Student: What is the target, and where is its site?

Tutor: It is a stage 0 sporulation protein A homolog from Bacillota. The site combines helices with a short strand and loops, mixing aromatic and charged side chains. The structures and binding changes we discuss are a model's predictions, not observations.

Student: The target sequence is MRVAVCDDEQIIRSITVKLLKEYSNQVSIDFEILTFSSGEELLQYNKDIDIILMDIEMDGIDGIKTTDLIYRRNPKTLTILLTSHVRRFKEGYKVHAFRFMTKPIQRSEFKEYMNDAIAEILGNKTITLRKDGVDMKVYIRNILYIAAQFGYSEIWTTKDMFRSELSLLQWEDQLDKTLFFRCHKKYIVNVGQIEDLIKNIVILKNGEKVKVSRRKYPDLREIFINFNVTH

The starting binder is MSPINNFTKKEAEKIVRLFIPIMKEFFEELEKDPDNEDLRKEIREFHDIAYDLWKKFDLDDKYKKTLDEYEKKLQ

Predicted starting complex, target first:
Amino acid sequence: MRVAVCDDEQIIRSITVKLLKEYSNQVSIDFEILTFSSGEELLQYNKDIDIILMDIEMDGIDGIKTTDLIYRRNPKTLTILLTSHVRRFKEGYKVHAFRFMTKPIQRSEFKEYMNDAIAEILGNKTITLRKDGVDMKVYIRNILYIAAQFGYSEIWTTKDMFRSELSLLQWEDQLDKTLFFRCHKKYIVNVGQIEDLIKNIVILKNGEKVKVSRRKYPDLREIFINFNVTH
Amino acid sequence: MSPINNFTKKEAEKIVRLFIPIMKEFFEELEKDPDNEDLRKEIREFHDIAYDLWKKFDLDDKYKKTLDEYEKKLQ
């Protein structure tokens, strides 16, 4: 996963890189961390970038203009804007910034917004599922849960249900554990689709209910809290 | 495919809570310079964003009361 830090102050770049390395270790996701001292330098980089931590106040082109140009190049790039001046967030809103942080960077807010960015990137990935003889690409974010049936699994999405020959064990091996959790012998749930947890019941955002085993509930609750960052 | 669709209710509320004091300060400046059309435009841009977020994310009615008051001041 490619993550850039764009800030004209070396001290701020170093602090941000340190926070990114700490986060990478905590979530066990390998980051290719890039640093840029200006918007112009960043725009000369010719590979796709997944996440940018972008300082607004830079000489030359500022972070707002740089974010606008990055969005035009690749709308999937997620930009987290950094500024000492909250008045600048209005401009960031207009150029489709993903999140806004004030300086100095607070570790809890940094972790929350990085969690949001990772979930967005992982949810934007697709898998191919077959329905009625036709291959269809399904966004990971749109999968609600996977249910074991006799001889097959059901993949329940926001729009459709798909059938697969994969077992839940094979699905667990294939799906990212940041988003998917085996909550019951019969179910894997997308943590990003959980509305609420009430003891042995997962309530999904579409109102459906899925069982969670008592043994699995403590782990799922911890994952759900961390995913939503105390929401 | 706006990044705004990726906001939670908490993030939308954070933005509205941050924008309200900013608009209050700008209205105080506008009182000292009532013909400042650039400042009036600036306030309207903050107000439009805050109102849109309030509506899209079904935020508390207390914010609506303040935003309605500010709309009257902009007219």

How do they meet?

Tutor: The binder uses its opening loop and two helices. Every residue we name below 70 is the binder's, and every one above 70 is the target's. Each mutant is built on the running best and compared with it.

Student: Take P3→E with I22→R. Loop residue P3 rests on H96, and I22, in helix 1, on V86 and R87.

Tutor: This mutant is predicted to bind worse and is dropped. Its pose is too uncertain to explain why.

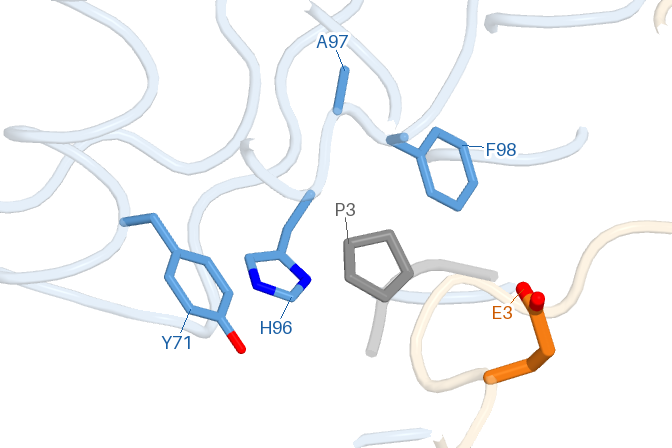
P3→E overlaid on the earlier pose near Y71, H96, A97 and F98, with the old side chain gray, the new orange and target residues blue. Here and below, any dashes link polar atoms that lie close in one sampled model; the text follows the consensus of the predictions, so the two can differ.

Student: What about E11→F, in helix 1? The glutamate lies against R99 and Y113.

Tutor: Predicted affinity increases greatly, making this the running best. F11 keeps both neighbors and adds F100, while I15 reaches F89. Filling an aromatic patch probably outweighs the loss of K14's hydrogen bond to the F100 backbone.

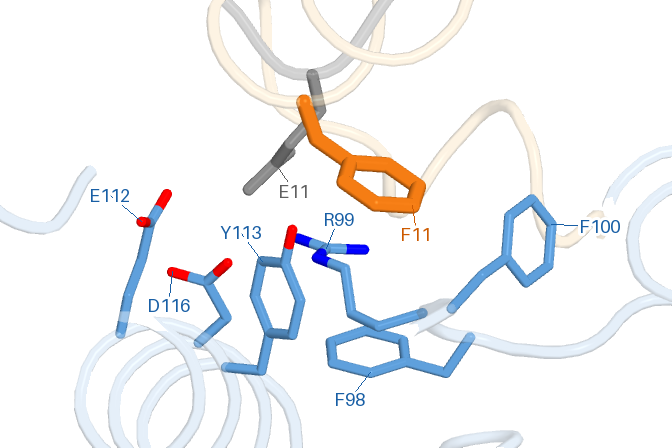
E11→F beside R99, F100 and Y113.

Student: Consider I4→G with E42→D. I4, in the loop, contacts Y93; E42, in helix 2, forms a salt bridge with K90.

Tutor: The calculation favors the pair, and both join the running best. D42 keeps the bridge, G4 only grazes Y93, and P3 gains a backbone hydrogen bond to Y93. Glycine may let the loop settle, though neither edit is isolated.

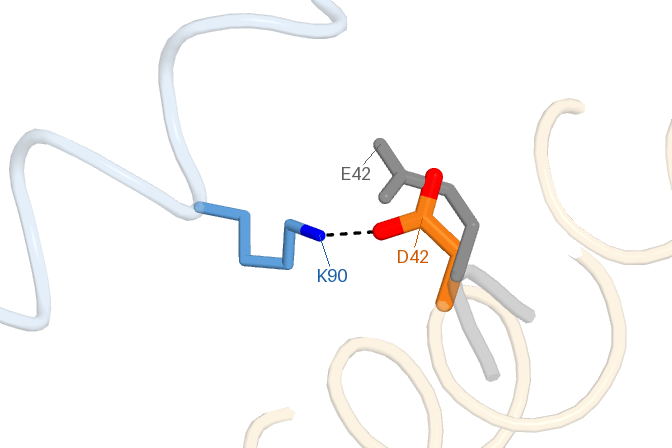
E42→D beside K90.

Student: And P3→E with T8→S, both in the loop? P3 now contacts Y93 and H96, while T8 skims R99 and D116.

Tutor: The mutant is predicted to bind far worse. E3 makes a backbone hydrogen bond to H96, and S8 touches H231. Losing proline's packing and its bond to Y93 may contribute.

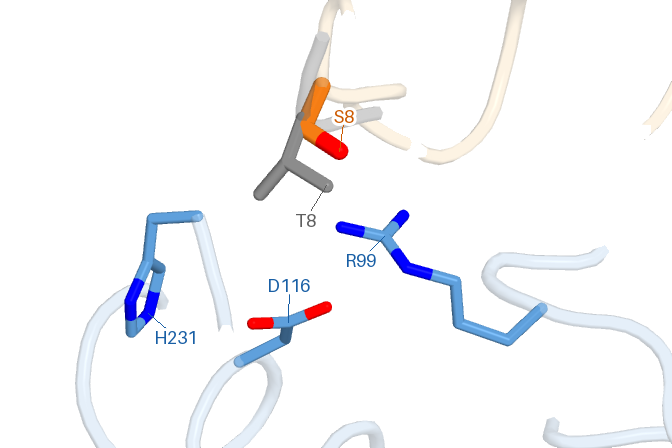
T8→S with R99, D116 and H231.

Student: How does P3→V fare, replacing the proline that meets Y93 and H96?

Tutor: Predicted affinity decreases. Valine hardly reaches Y93 and loses H96, suggesting that proline's ring shapes the loop in a way that a merely hydrophobic residue cannot.

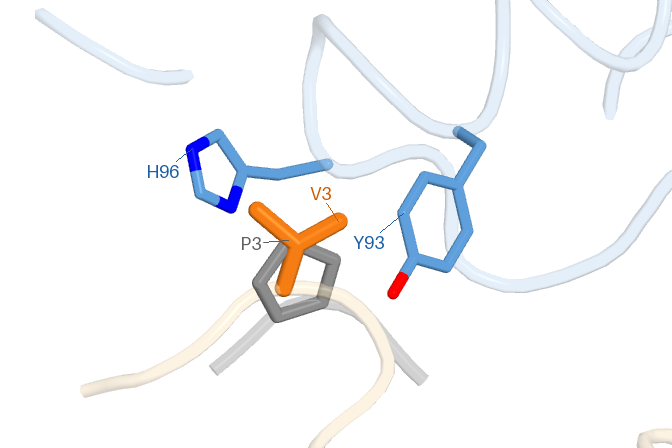
P3→V near Y93 and H96.

Student: Take K9→R with I49→V. K9, in helix 1, brushes H231; I49, in helix 2, sits against K90 and Y93.

Tutor: The calculation disfavors them. R9 finds no stable partner, and V49 keeps only Y93. K10 also loses packing on E112, and I15 on F89. Valine may be too short, but either edit could be responsible.

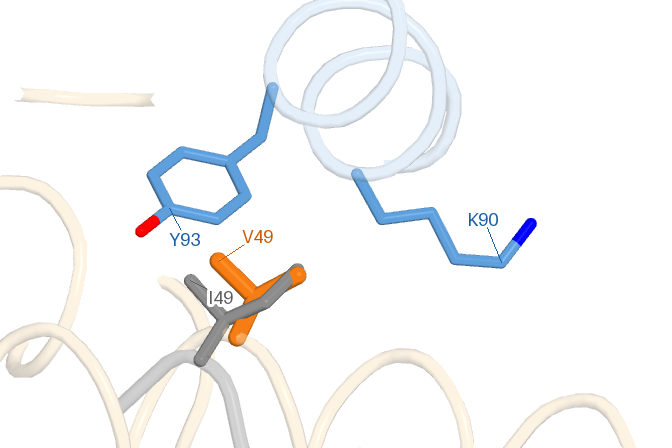
I49→V beside K90 and Y93.

Student: What of F11→Y with F19→I, in helix 1? F11 contacts R99, F100 and Y113; F19 contacts F89 and K90.

Tutor: Predicted affinity decreases sharply. Y11 hydrogen-bonds to the F100 backbone instead of packing on that residue, I19 loses K90, and F7 and K10 lose contacts too. A new bridge from E29 to R87 apparently cannot offset the thinner packing.

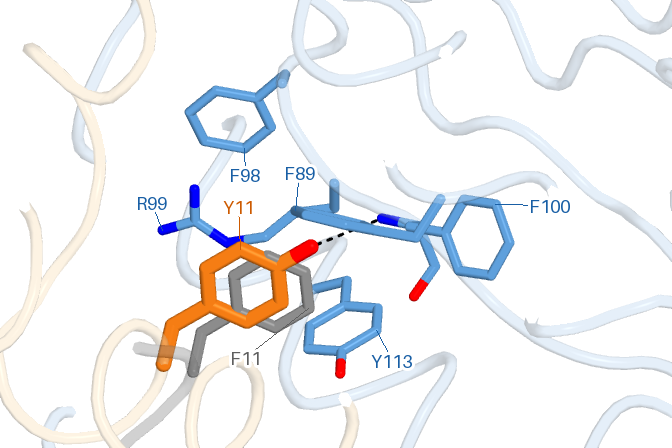
F11→Y among F89, R99, F100 and Y113.

Student: Consider N6→G with T8→S. In the loop, N6 leans on F98 and makes a backbone hydrogen bond to R99; T8 skims R99 and D116.

Tutor: This mutant is predicted to bind worse. G6 keeps the bond but loses F98, and S8 just grazes R99. P3 loses its Y93 bond and H96 contact, so the loop may be loosening.

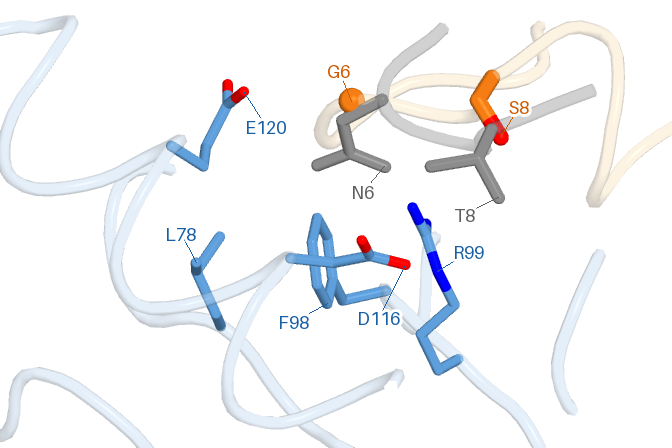
N6→G and T8→S near F98, R99 and D116.

Student: And L18→F? That helix 1 leucine nestles against V86 and F89.

Tutor: It is disfavored by the calculation. F18 touches the same residues, so the contacts offer no explanation; perhaps the rigid ring fits less well.

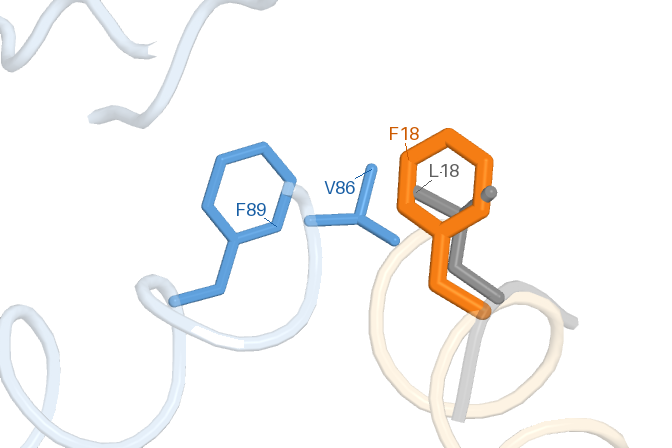
L18→F beside V86 and F89.

Student: How about K10→V with I49→M? K10, in helix 1, lies along V229 and E112 and forms a salt bridge with E112. I49 contacts K90 and Y93.

Tutor: The pair is predicted to bind much worse. M49 adds F100, but V10 trades both partners for H231. The lost bridge is a plausible cause.

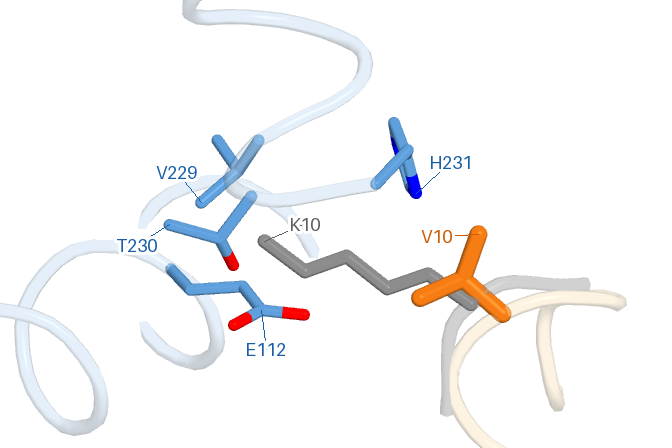
K10→V with E112, V229 and H231.

Student: Take M1→L with K10→M. At the loop's tip, M1 makes a backbone hydrogen bond to H96; K10 meets E112 and V229.

Tutor: The calculation strongly disfavors this mutant. L1 has no lasting contact, M10 shifts to H231, P3 loses contacts, and K14 swaps E109 for E112. This suggests that the acidic patch wants both lysines, although K10 is never edited alone.

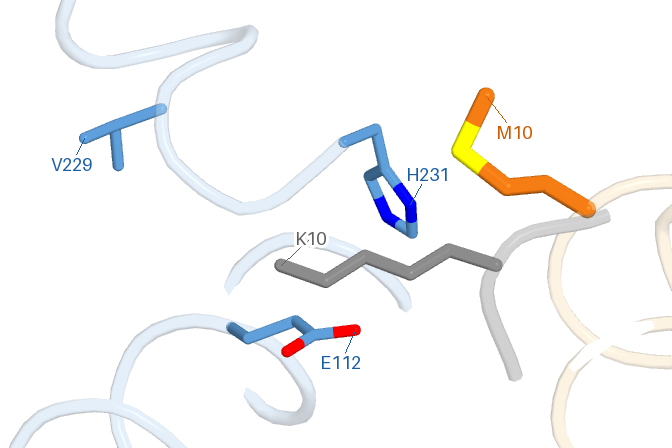
K10→M with E112, V229 and H231.

Student: What about F11→Q with D52→S? F11 sits against R99, F100 and Y113, while D52, in helix 2, scarcely reaches Y93.

Tutor: Predicted affinity decreases steeply. No reliable pose emerges, so blaming the missing ring is only a guess.

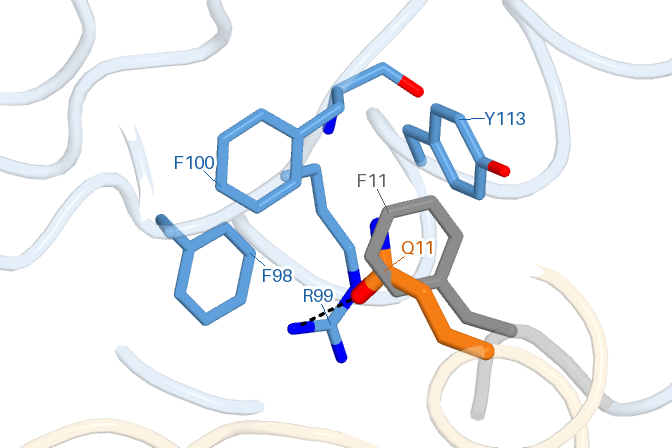
F11→Q near R99, F100 and Y113.

Student: And F11→E alone, among those same three neighbors?

Tutor: It is predicted to bind far worse. E11 keeps R99 and hydrogen-bonds to Y113, and K14 regains its bond to the F100 backbone. But packing on F100 disappears, as does I15's on F89. Nonpolar contact seems worth more here than hydrogen bonds.

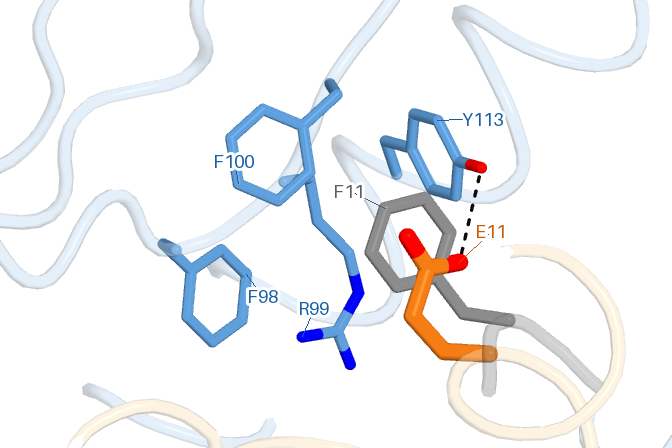
F11→E near R99, F100 and Y113.

Student: Consider E25→Q with I49→L. E25, in helix 1, forms a salt bridge with R87; I49 contacts K90 and Y93.

Tutor: They are heavily disfavored by the calculation. Q25 offers R87 only a hydrogen bond, while L49 keeps both neighbors. The lost charge may matter, as may leucine's different branching.

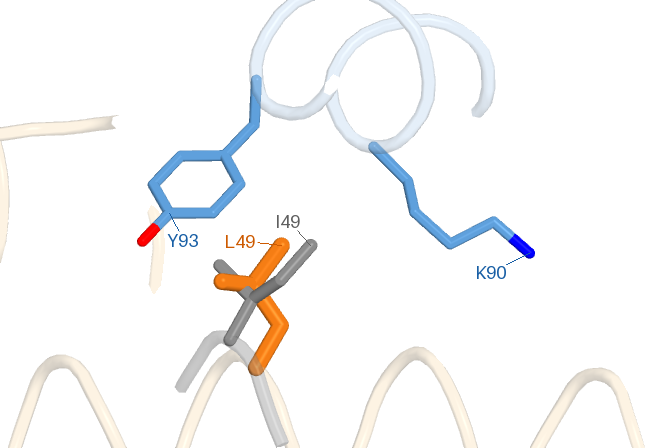
I49→L beside K90 and Y93.

Student: How does F46→D fare? This helix 2 ring lies against R87 and K90.

Tutor: Predicted affinity decreases. D46 keeps K90 and forms a salt bridge with it, but loses R87. A ring covering both long side chains probably serves better than another acid near K90.

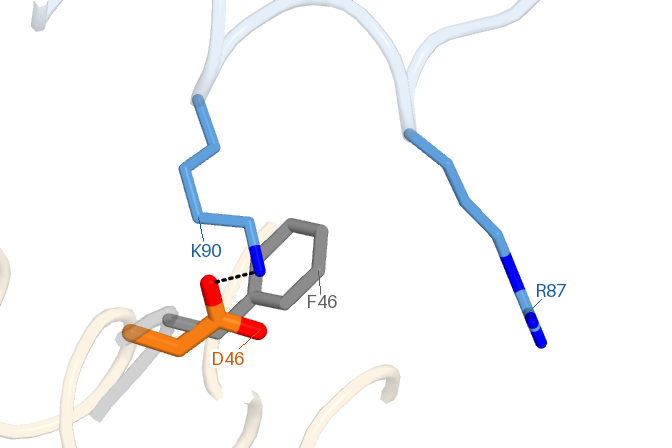
F46→D beside R87 and K90.

Student: What about P3→E alone, in place of the proline against Y93 and H96?

Tutor: It is predicted to bind worse. E3 loses Y93 and only brushes H96, though N6 gains a hydrogen bond to E120. As with valine, the loop seems to miss proline's shape.

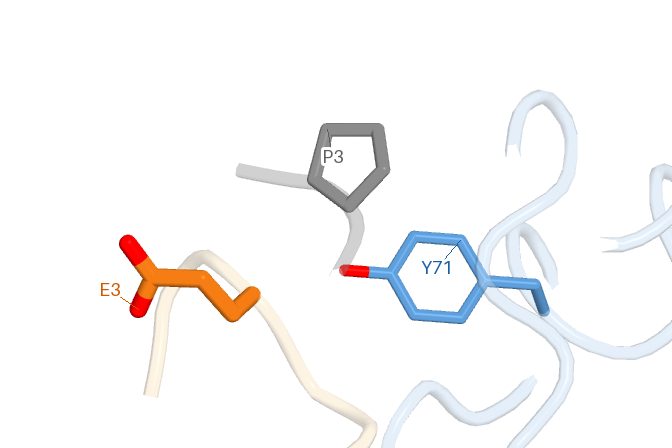
P3→E near Y71, with the old binder overlaid on the new pose.

Student: And L18→K with I22→L? L18 contacts V86 and F89; I22 contacts V86 and R87.

Tutor: Predicted affinity is essentially unchanged, so the running best stays. Both keep their neighbors, lysine presumably through its carbon chain. New contacts from K14 to E112 and E45 to K90 may balance E25 and F26 losing R87.

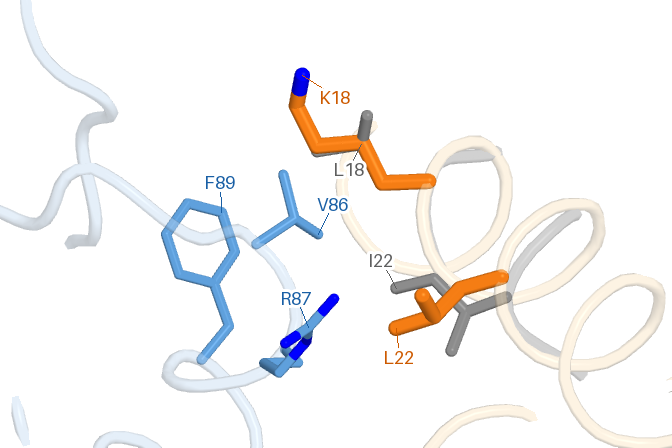
L18→K and I22→L beside V86, R87 and F89.

Student: Which design is best overall?

Tutor: The one carrying I4→G, E11→F and E42→D. It is predicted to bind far better than the start, with a confidently modelled interface. Its sequence is MSPGNNFTKKFAEKIVRLFIPIMKEFFEELEKDPDNEDLRKDIREFHDIAYDLWKKFDLDDKYKKTLDEYEKKLQ

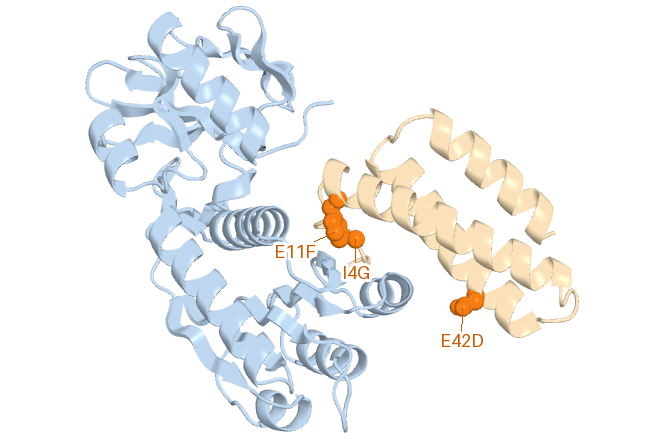
The final complex, with the target pale blue, the binder pale orange and side chains that differ from the start as orange spheres.

Student: So what does this target want from a binder?

Tutor: The predictions most clearly favor phenylalanine at 11 against R99, F100 and Y113. Single edits also support proline at 3 beside Y93 and H96, phenylalanine at 46 across R87 and K90, and leucine over phenylalanine at 18.

Paired edits more tentatively favor lysine at 10 for E112, glutamate at 25 for R87, N6 on F98, F19 on F89 and K90, isoleucine at 49, and G4 together with D42. The modelled interface also matches K14 with E109, and E45 with K90 and K94. The predictions argue against giving up those charge pairs at 10 and 25, replacing P3, or trading the rings at 11 and 46 for polar side chains, even when a new hydrogen bond or salt bridge appears.